# Nanobody edits against ribonuclease P protein

The target is the ribonuclease P protein component from Mycoplasmatota.

Target sequence: MQKQFRLKKNWDFQKVIDNKKYVANKYLIIYFLESNEFKIGITIPKKFENSVGRNYNKRQIKAILNQMDILGYKYHFVFIARKEFCQASFKEKEEAVAQLFEKFRIYAKKRII

Starting nanobody, numbered sequentially: EVQLAESGGGLVEPGGSLRLSCAASGRTSDIISMGWGRQAPGKQRELVATIYDFMGDRYVDSVKGRFTISRDNAKNTVYLQMNSLKPEDTAVYYCNADHISRGGIGKESWGQGTQVTVSS

This is the structural model for those sequences.
Amino acid sequence: MQKQFRLKKNWDFQKVIDNKKYVANKYLIIYFLESNEFKIGITIPKKFENSVGRNYNKRQIKAILNQMDILGYKYHFVFIARKEFCQASFKEKEEAVAQLFEKFRIYAKKRII
Amino acid sequence: EVQLAESGGGLVEPGGSLRLSCAASGRTSDIISMGWGRQAPGKQRELVATIYDFMGDRYVDSVKGRFTISRDNAKNTVYLQMNSLKPEDTAVYYCNADHISRGGIGKESWGQGTQVTVSS
């Protein structure tokens, strides 16, 4: 299940980023691209974390997303952690992701209407 | 709002070099990437090079190895070093920035452009 919802290659990530549509707070950036399916990609910049820390933060983002009702969005999303995300508590990470999906939801409704 | 001012365009012979500059002003603390696009006569504008806060620099294939993007963080200025210029590089070059607007919505800004002409 999880594998089919993941962007796998750099050119898939770049396509979403090149769409130039995104929401952000001090913790992370979410780029998005309309699609006929749901997919996600996660980037933790190497300048903030070593490979262990990057894998740790990716797992935390996945855990947060698994608790959210988001599979119905026909979008590709790219999550990009900022420095403050990597230093935040899990509670702060949850709140940051939830805040951004609320901003995205408002943005997406404007386009439908 | 973010304002972008380009400079450094001009006329150059094939094989020559130019260095473009783009100074950002206004709410520059919310910039998350800066870069360059170009538009040749009769063609669509294309992104050429981007410097990100969160990943490695990006180049379009046609300029890889010839163009280098760089940044002076203290001056909020991005540079495009263009070497081995070809007639096909003739275009108006625009500075580009992605930034965060009020409410956390992403916004894209473009400069007014600077002409680069590669001709004998």
């Amino acid at each position: 299940m999880q594998k089919q919802f993941r962007l796998k290659k750099n050119w898939d990530f770049q396509k979403v980023i090149d769409n130039k549509k995104y929401v952000a707070n001090k913790y992370l950036i979410i780029y998005f691209l309309e699609s006929n399916e749901f997919k996600i990609g996660i980037t933790i910049p190497k300048k903030f974390e070593n490979s262990v820390g990057r894998n740790y933060n990716k797992r935390q983002i996945k855990a947060i997303l698994n608790q959210m009702d988001i599979l119905g969005y026909k979008y590709h999303f790219v999550f990009i952690a900022r420095k403050e995300f990597c230093q935040a508590s899990f509670k702060e990470k949850e709140e940051a992701v939830a805040q951004l999906f609320e901003k995205f939801r408002i943005y997406a409704k404007k386009r439908i209407i | 709002e973010v304002q972008l001012a380009e400079s450094g365009g001009g006329l150059v012979e094939p094989g020559g070099s130019l260095r473009l500059s783009c100074a950002a002003s206004g709410r520059t603390s919310d910039i998350i990437s800066m870069g360059w696009g170009r538009q040749a006569p009769g063609k669509q504008r294309e992104l050429v090079a981007t410097i990100y806060d969160f990943m490695g620099d990006r180049y379009v294939d046609s300029v890889k190895g010839r163009f280098t993007i760089s940044r002076d963080n203290a001056k909020n200025t991005v540079y495009l070093q263009m070497n081995s210029l070809k007639p096909e590089d003739t275009a108006v070059y625009y500075c580009n920035a992605d930034h965060i607007s009020r409410g956390g919505i992403g916004k894209e800004s473009w400069g007014q452009g600077t002409q680069v002409t590669v001709s004998s």

All structures and binding outcomes here are computed predictions, not assay measurements.

## F54K, I100T, G106R

Binder F54, in CDR2, rests against target I29, Y31 and I80. In CDR3, I100 touches target A24, and G106 forms a backbone hydrogen bond with target Y22.

The mutant shows a large predicted loss and cannot be placed reliably. A charged lysine probably suits the hydrophobic patch poorly, and arginine may crowd the backbone pairing.

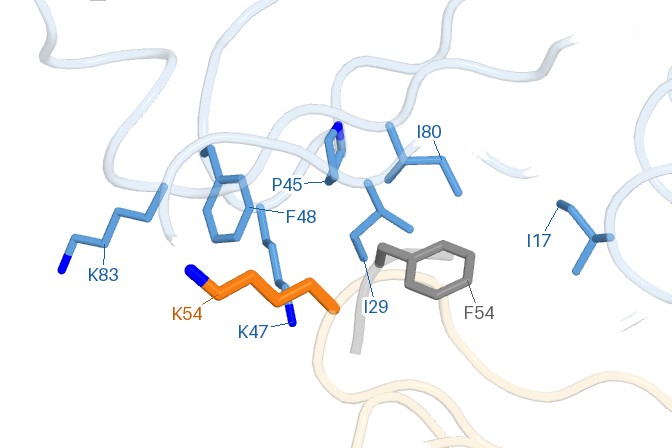
F54K overlaid on the earlier pose near target I29, P45 and I80, with the old side chain gray, the new one orange and target residues blue. Dashes in these pictures mark polar contacts in a single prediction; the discussion ignores those that don't recur across predictions.

## I32V, F54Y

Binder I32, in CDR1, lies against target Y22 and I29, sharing I29 with F54.

The modelled interface deteriorates, and its geometry is uncertain. Both edits are conservative, but valine may leave a gap, while tyrosine brings a hydroxyl into largely nonpolar surroundings.

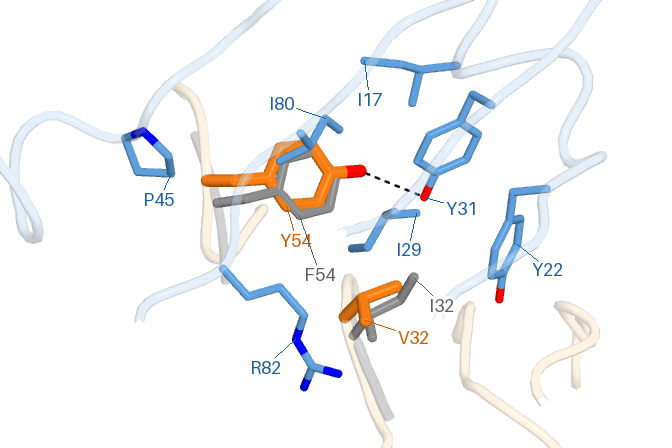
I32V and F54Y with target Y22, I29, Y31 and I80.

## D53E, F54I, G103K

Binder D53 and G103 make backbone hydrogen bonds to target K47 and K103, respectively. F54 covers the hydrophobic patch.

A predicted loss follows, with no dependable pose. Isoleucine may not replace a flat aromatic ring, and the new lysine could repel target K103.

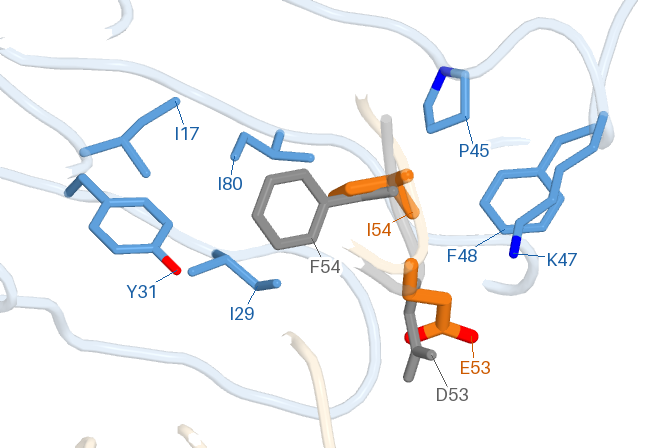
D53E and F54I with target I29, Y31, K47 and I80.

## I32N, R58S

Binder I32 contacts target Y22 and I29. R58, in CDR2, leans on target Q14 and forms a salt bridge with D18.

The modelled interface deteriorates and the placement is doubtful. Asparagine offers less hydrophobic surface, and serine cannot supply the salt bridge; either could be responsible.

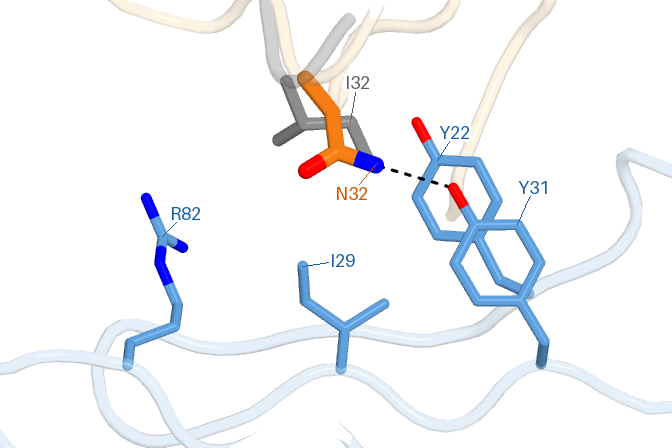
I32N with target Y22, I29, Y31 and R82.

## D98Y, I105V, E108L

In CDR3, binder D98 touches target K20 and Y22, forms a salt bridge with K20 and hydrogen-bonds to Y31. I105 meets target Y107, and E108 meets K20.

This mutant is a predicted loss, without a trustworthy pose. Removing both acids near target K20 together may be costly.

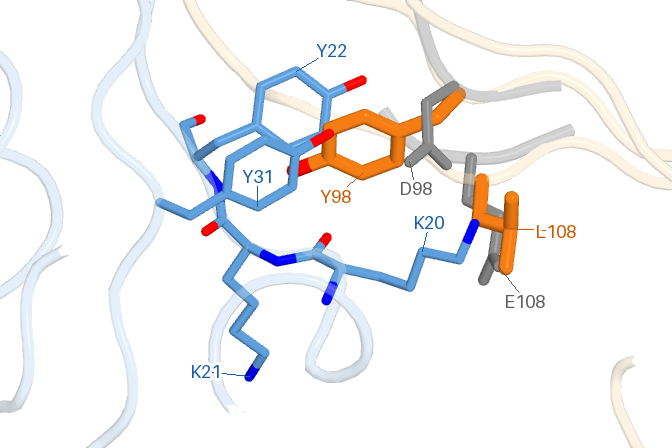
D98Y and E108L overlaid on the earlier pose near target K20, Y22 and Y31.

## I32V, Y52H, G103E

Binder I32 sits against target Y22 and I29. Y52, in CDR2, hydrogen-bonds to target Q14 and touches I17, while the G103 backbone bonds to target K103.

Again the modelled interface deteriorates, leaving the binding mode unclear. The shorter valine and histidine may not reach their partners. Any attraction between the glutamate and target K103 apparently fails to compensate.

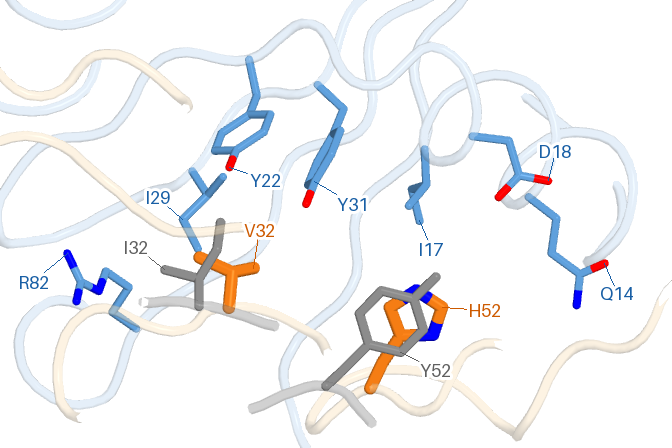
I32V and Y52H with target Q14, I17, Y22 and I29.

## M55Q, K107E

Binder M55, in CDR2, rests on target I17. K107, in CDR3, makes a backbone hydrogen bond to target Y22.

The result is a predicted gain, and this mutant becomes the current lead. Q55 hydrogen-bonds to target Q14 and E107 keeps the backbone bond, although binder Y52 loses contact with I17. The amide plausibly suits this exposed helix, and the charge reversal may suit a lysine-rich target. Neither edit is tested alone.

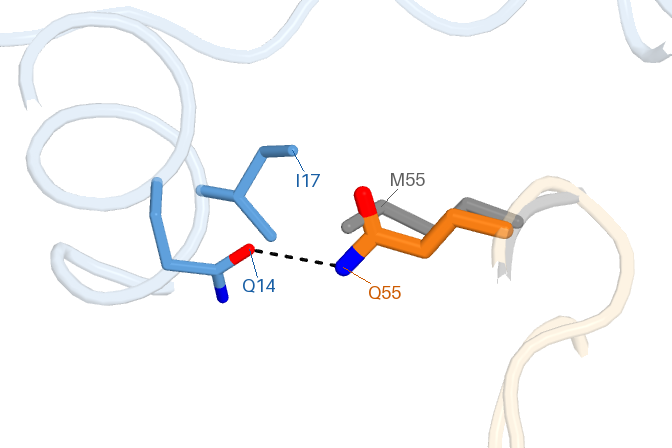
M55Q with target Q14 and I17.

## F54I, R58K, D98V

In the current lead, binder F54 contacts target I17, Y31 and I80, and R58 touches Q14. D98 retains its contacts with target K20, Y22 and Y31.

The predicted loss is large, and no reliable pose emerges. Losing the aromatic ring may matter again, and valine cannot make the polar contacts of D98.

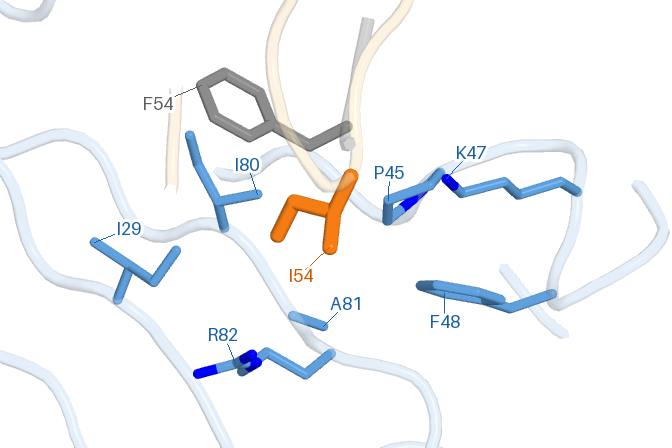
F54I with target I29, P45, F48 and I80.

## I32Q, G104Y

Binder I32 touches target Y22 and I29. G104, in CDR3, pairs with target A24, backbone to backbone.

The modelled interface deteriorates. Yet Q32 keeps both contacts and adds a hydrogen bond to target Y31. Y104 keeps the pairing, touches target A24, N25, Q99, L100 and K103, and hydrogen-bonds to Q99. Binder Y52 regains target I17, while G103 loses its bond to target K103. These mostly added contacts do not explain the loss.

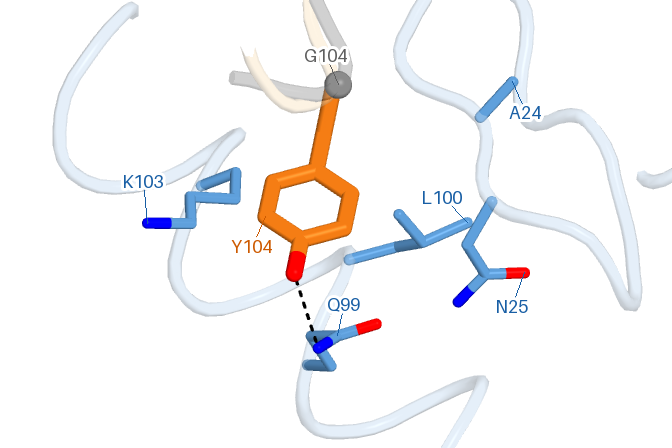
G104Y with target A24, N25, Q99, L100 and K103.

## D98W, H99W

Binder D98 engages target K20, Y22 and Y31. Its CDR3 neighbour H99 makes a backbone hydrogen bond to Y22.

The prediction is essentially unchanged, and the current lead stays. W98 lies against target K20 and Y22 without the salt bridge or Y31 bond, and W99 preserves the backbone bond. Binder Y52 switches its hydrogen bond from target Q14 to K20. The D98 salt bridge thus seems dispensable, perhaps offset by aromatic contact.

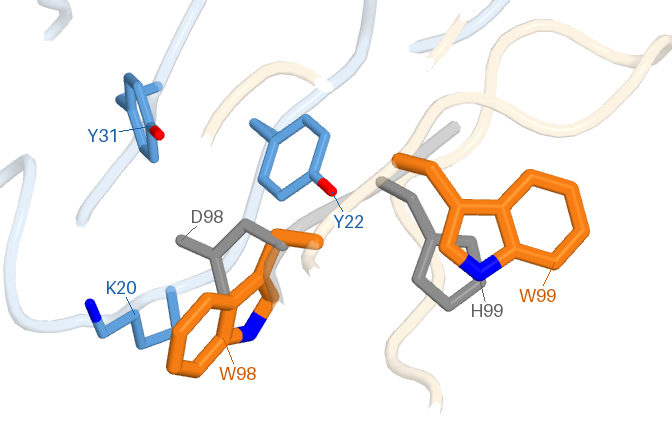
D98W and H99W with target K20, Y22 and Y31.

## Y52W, D98K, G104N

Binder Y52 hydrogen-bonds to target Q14, D98 forms its salt bridge with K20, and G104 pairs with A24.

The modelled interface deteriorates sharply, with no credible placement. A lysine beside target K20 likely brings repulsion, and tryptophan lacks the tyrosine hydroxyl.

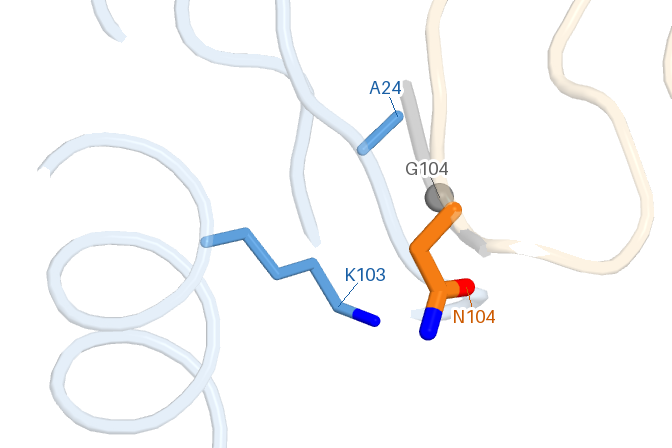
G104N overlaid on the earlier pose near target A24 and K103.

## R58H, I105F, E107P

Binder R58 touches target Q14, and I105 only grazes target Y22, V23 and K103. The E107 backbone bonds to target Y22.

A large predicted loss results, and the pose is uncertain. Proline lacks a backbone NH and restricts the chain, so it may distort the stretch running alongside the target strand.

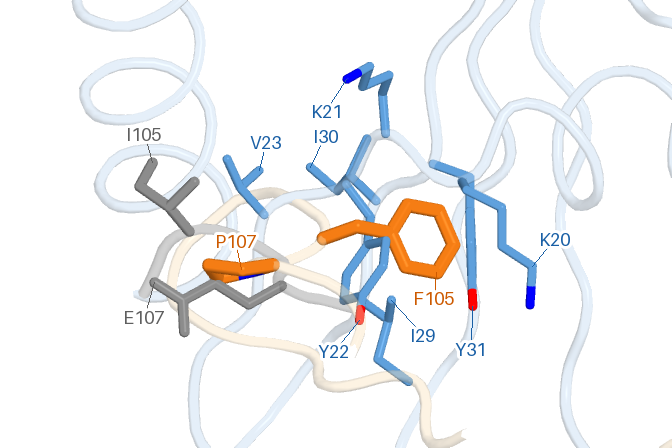
I105F and E107P overlaid on the earlier pose near target K20, Y22 and V23.

## N96D, D98E, G106I

In CDR3, binder N96 brushes target K20, D98 contacts K20, Y22 and Y31, and G106 pairs with the Y22 backbone.

The modelled interface deteriorates greatly and cannot be positioned with confidence. Although acids should complement target K20, a branched side chain at binder 106 may keep the backbones apart.

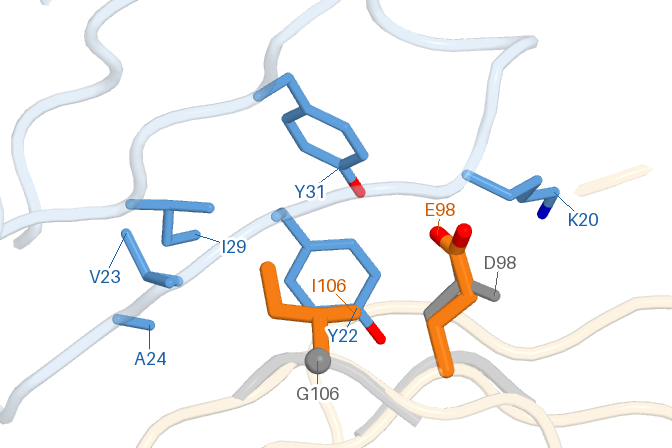
D98E and G106I overlaid on the earlier pose near target K20, Y22, V23 and Y31.

## I32R, G103R, G104T

Binder I32 meets target Y22 and I29, while G103 and G104 bond through their backbones to target K103 and A24.

This is a large predicted loss, with an unreliable pose. The arginines would add positive charge near target R82 and K103, and replacing both glycines may stiffen the loop.

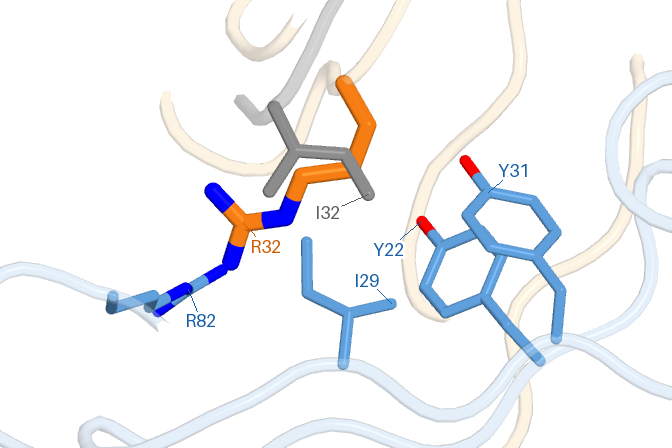
I32R with target Y22, I29, Y31 and R82.

## Q55N, R58E, G106W

Binder Q55 hydrogen-bonds to target Q14, which R58 also touches. G106 pairs with target Y22.

The modelled interface deteriorates steeply, and no convincing pose remains. Asparagine may fall short of Q14, and glutamate could repel target D18. Every replacement of binder G106 accompanies a large loss, suggesting little room there, though none is made alone.

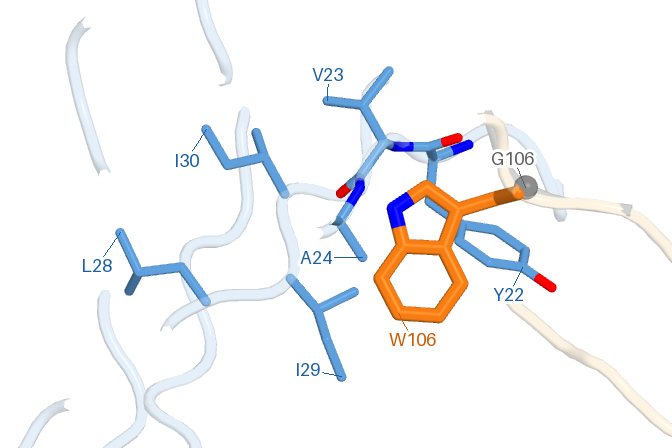
G106W overlaid on the earlier pose near target Y22, V23, A24 and I29.

## D98Q, H99Y, I100T

Binder D98 contacts target K20, Y22 and Y31, the H99 backbone bonds to Y22, and I100 touches A24.

The mutant delivers a large predicted gain and becomes the current lead. Q98 gives up the salt bridge but still touches target K20 and hydrogen-bonds to Y31, and Y99 keeps the backbone bond. T100 hydrogen-bonds to target Y22 through both backbone and side chain. Binder Y52 regains target I17, while E107 loses its bond to Y22.

A reorganised polar network around target Y22 is a plausible cause, but no single edit can take credit. I100T also appears in the first mutant, where its companion edits may mask any benefit.

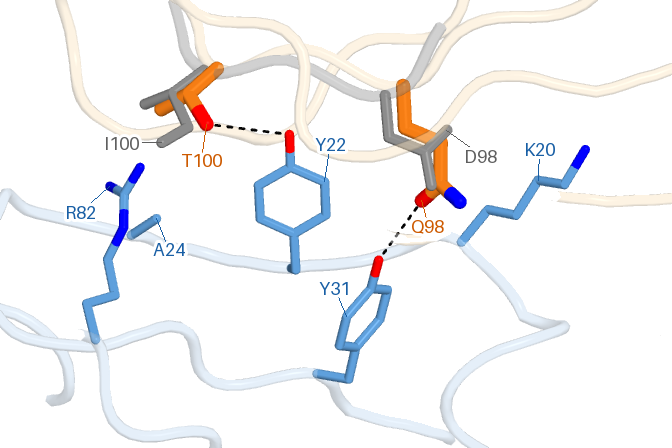
D98Q and I100T with target K20, Y22, A24 and Y31.

## The final design

The best design overall carries M55Q, D98Q, H99Y, I100T and K107E. Its modelled interface is confident and represents a large predicted gain over the start.

Final sequence: EVQLAESGGGLVEPGGSLRLSCAASGRTSDIISMGWGRQAPGKQRELVATIYDFQGDRYVDSVKGRFTISRDNAKNTVYLQMNSLKPEDTAVYYCNAQYTSRGGIGEESWGQGTQVTVSS

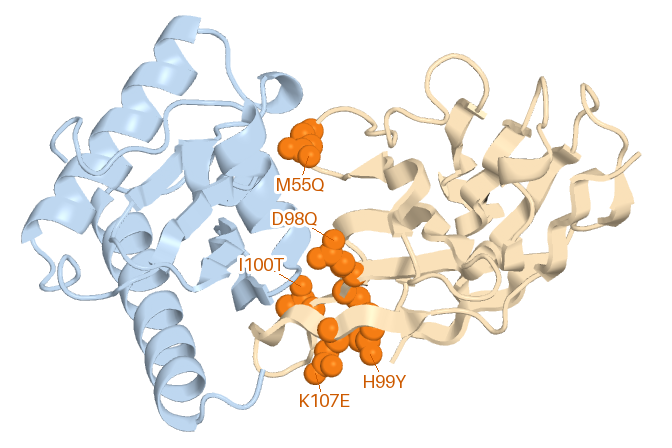
The final complex, with the target pale blue, the binder pale orange and side chains that differ from the start as orange spheres.

## What this target wants

The predictions favor hydrophobic cover from binder I32, against target Y22, I29 and Y31, and from the F54 ring, against target I17, Y31 and I80. Along the target helix, they favor hydrogen bonds from binder Y52 and Q55 to Q14, with R58 reaching D18.

In CDR3, they favor glycines at 103, 104 and 106, bonding through their backbones to target K103, A24 and Y22. The neutral polar set Q98, Y99 and T100 engages target Y31 and Y22. Binder N96 and E108 provide a hydrogen bond and a salt bridge to target K20, which framework L47 also touches.

They disfavor replacing binder I32, Y52, F54 or R58, adding bulk at those glycines, proline at 107, and new positive charge near the target's basic residues. Because every mutant combines edits, these position-by-position preferences remain inferences.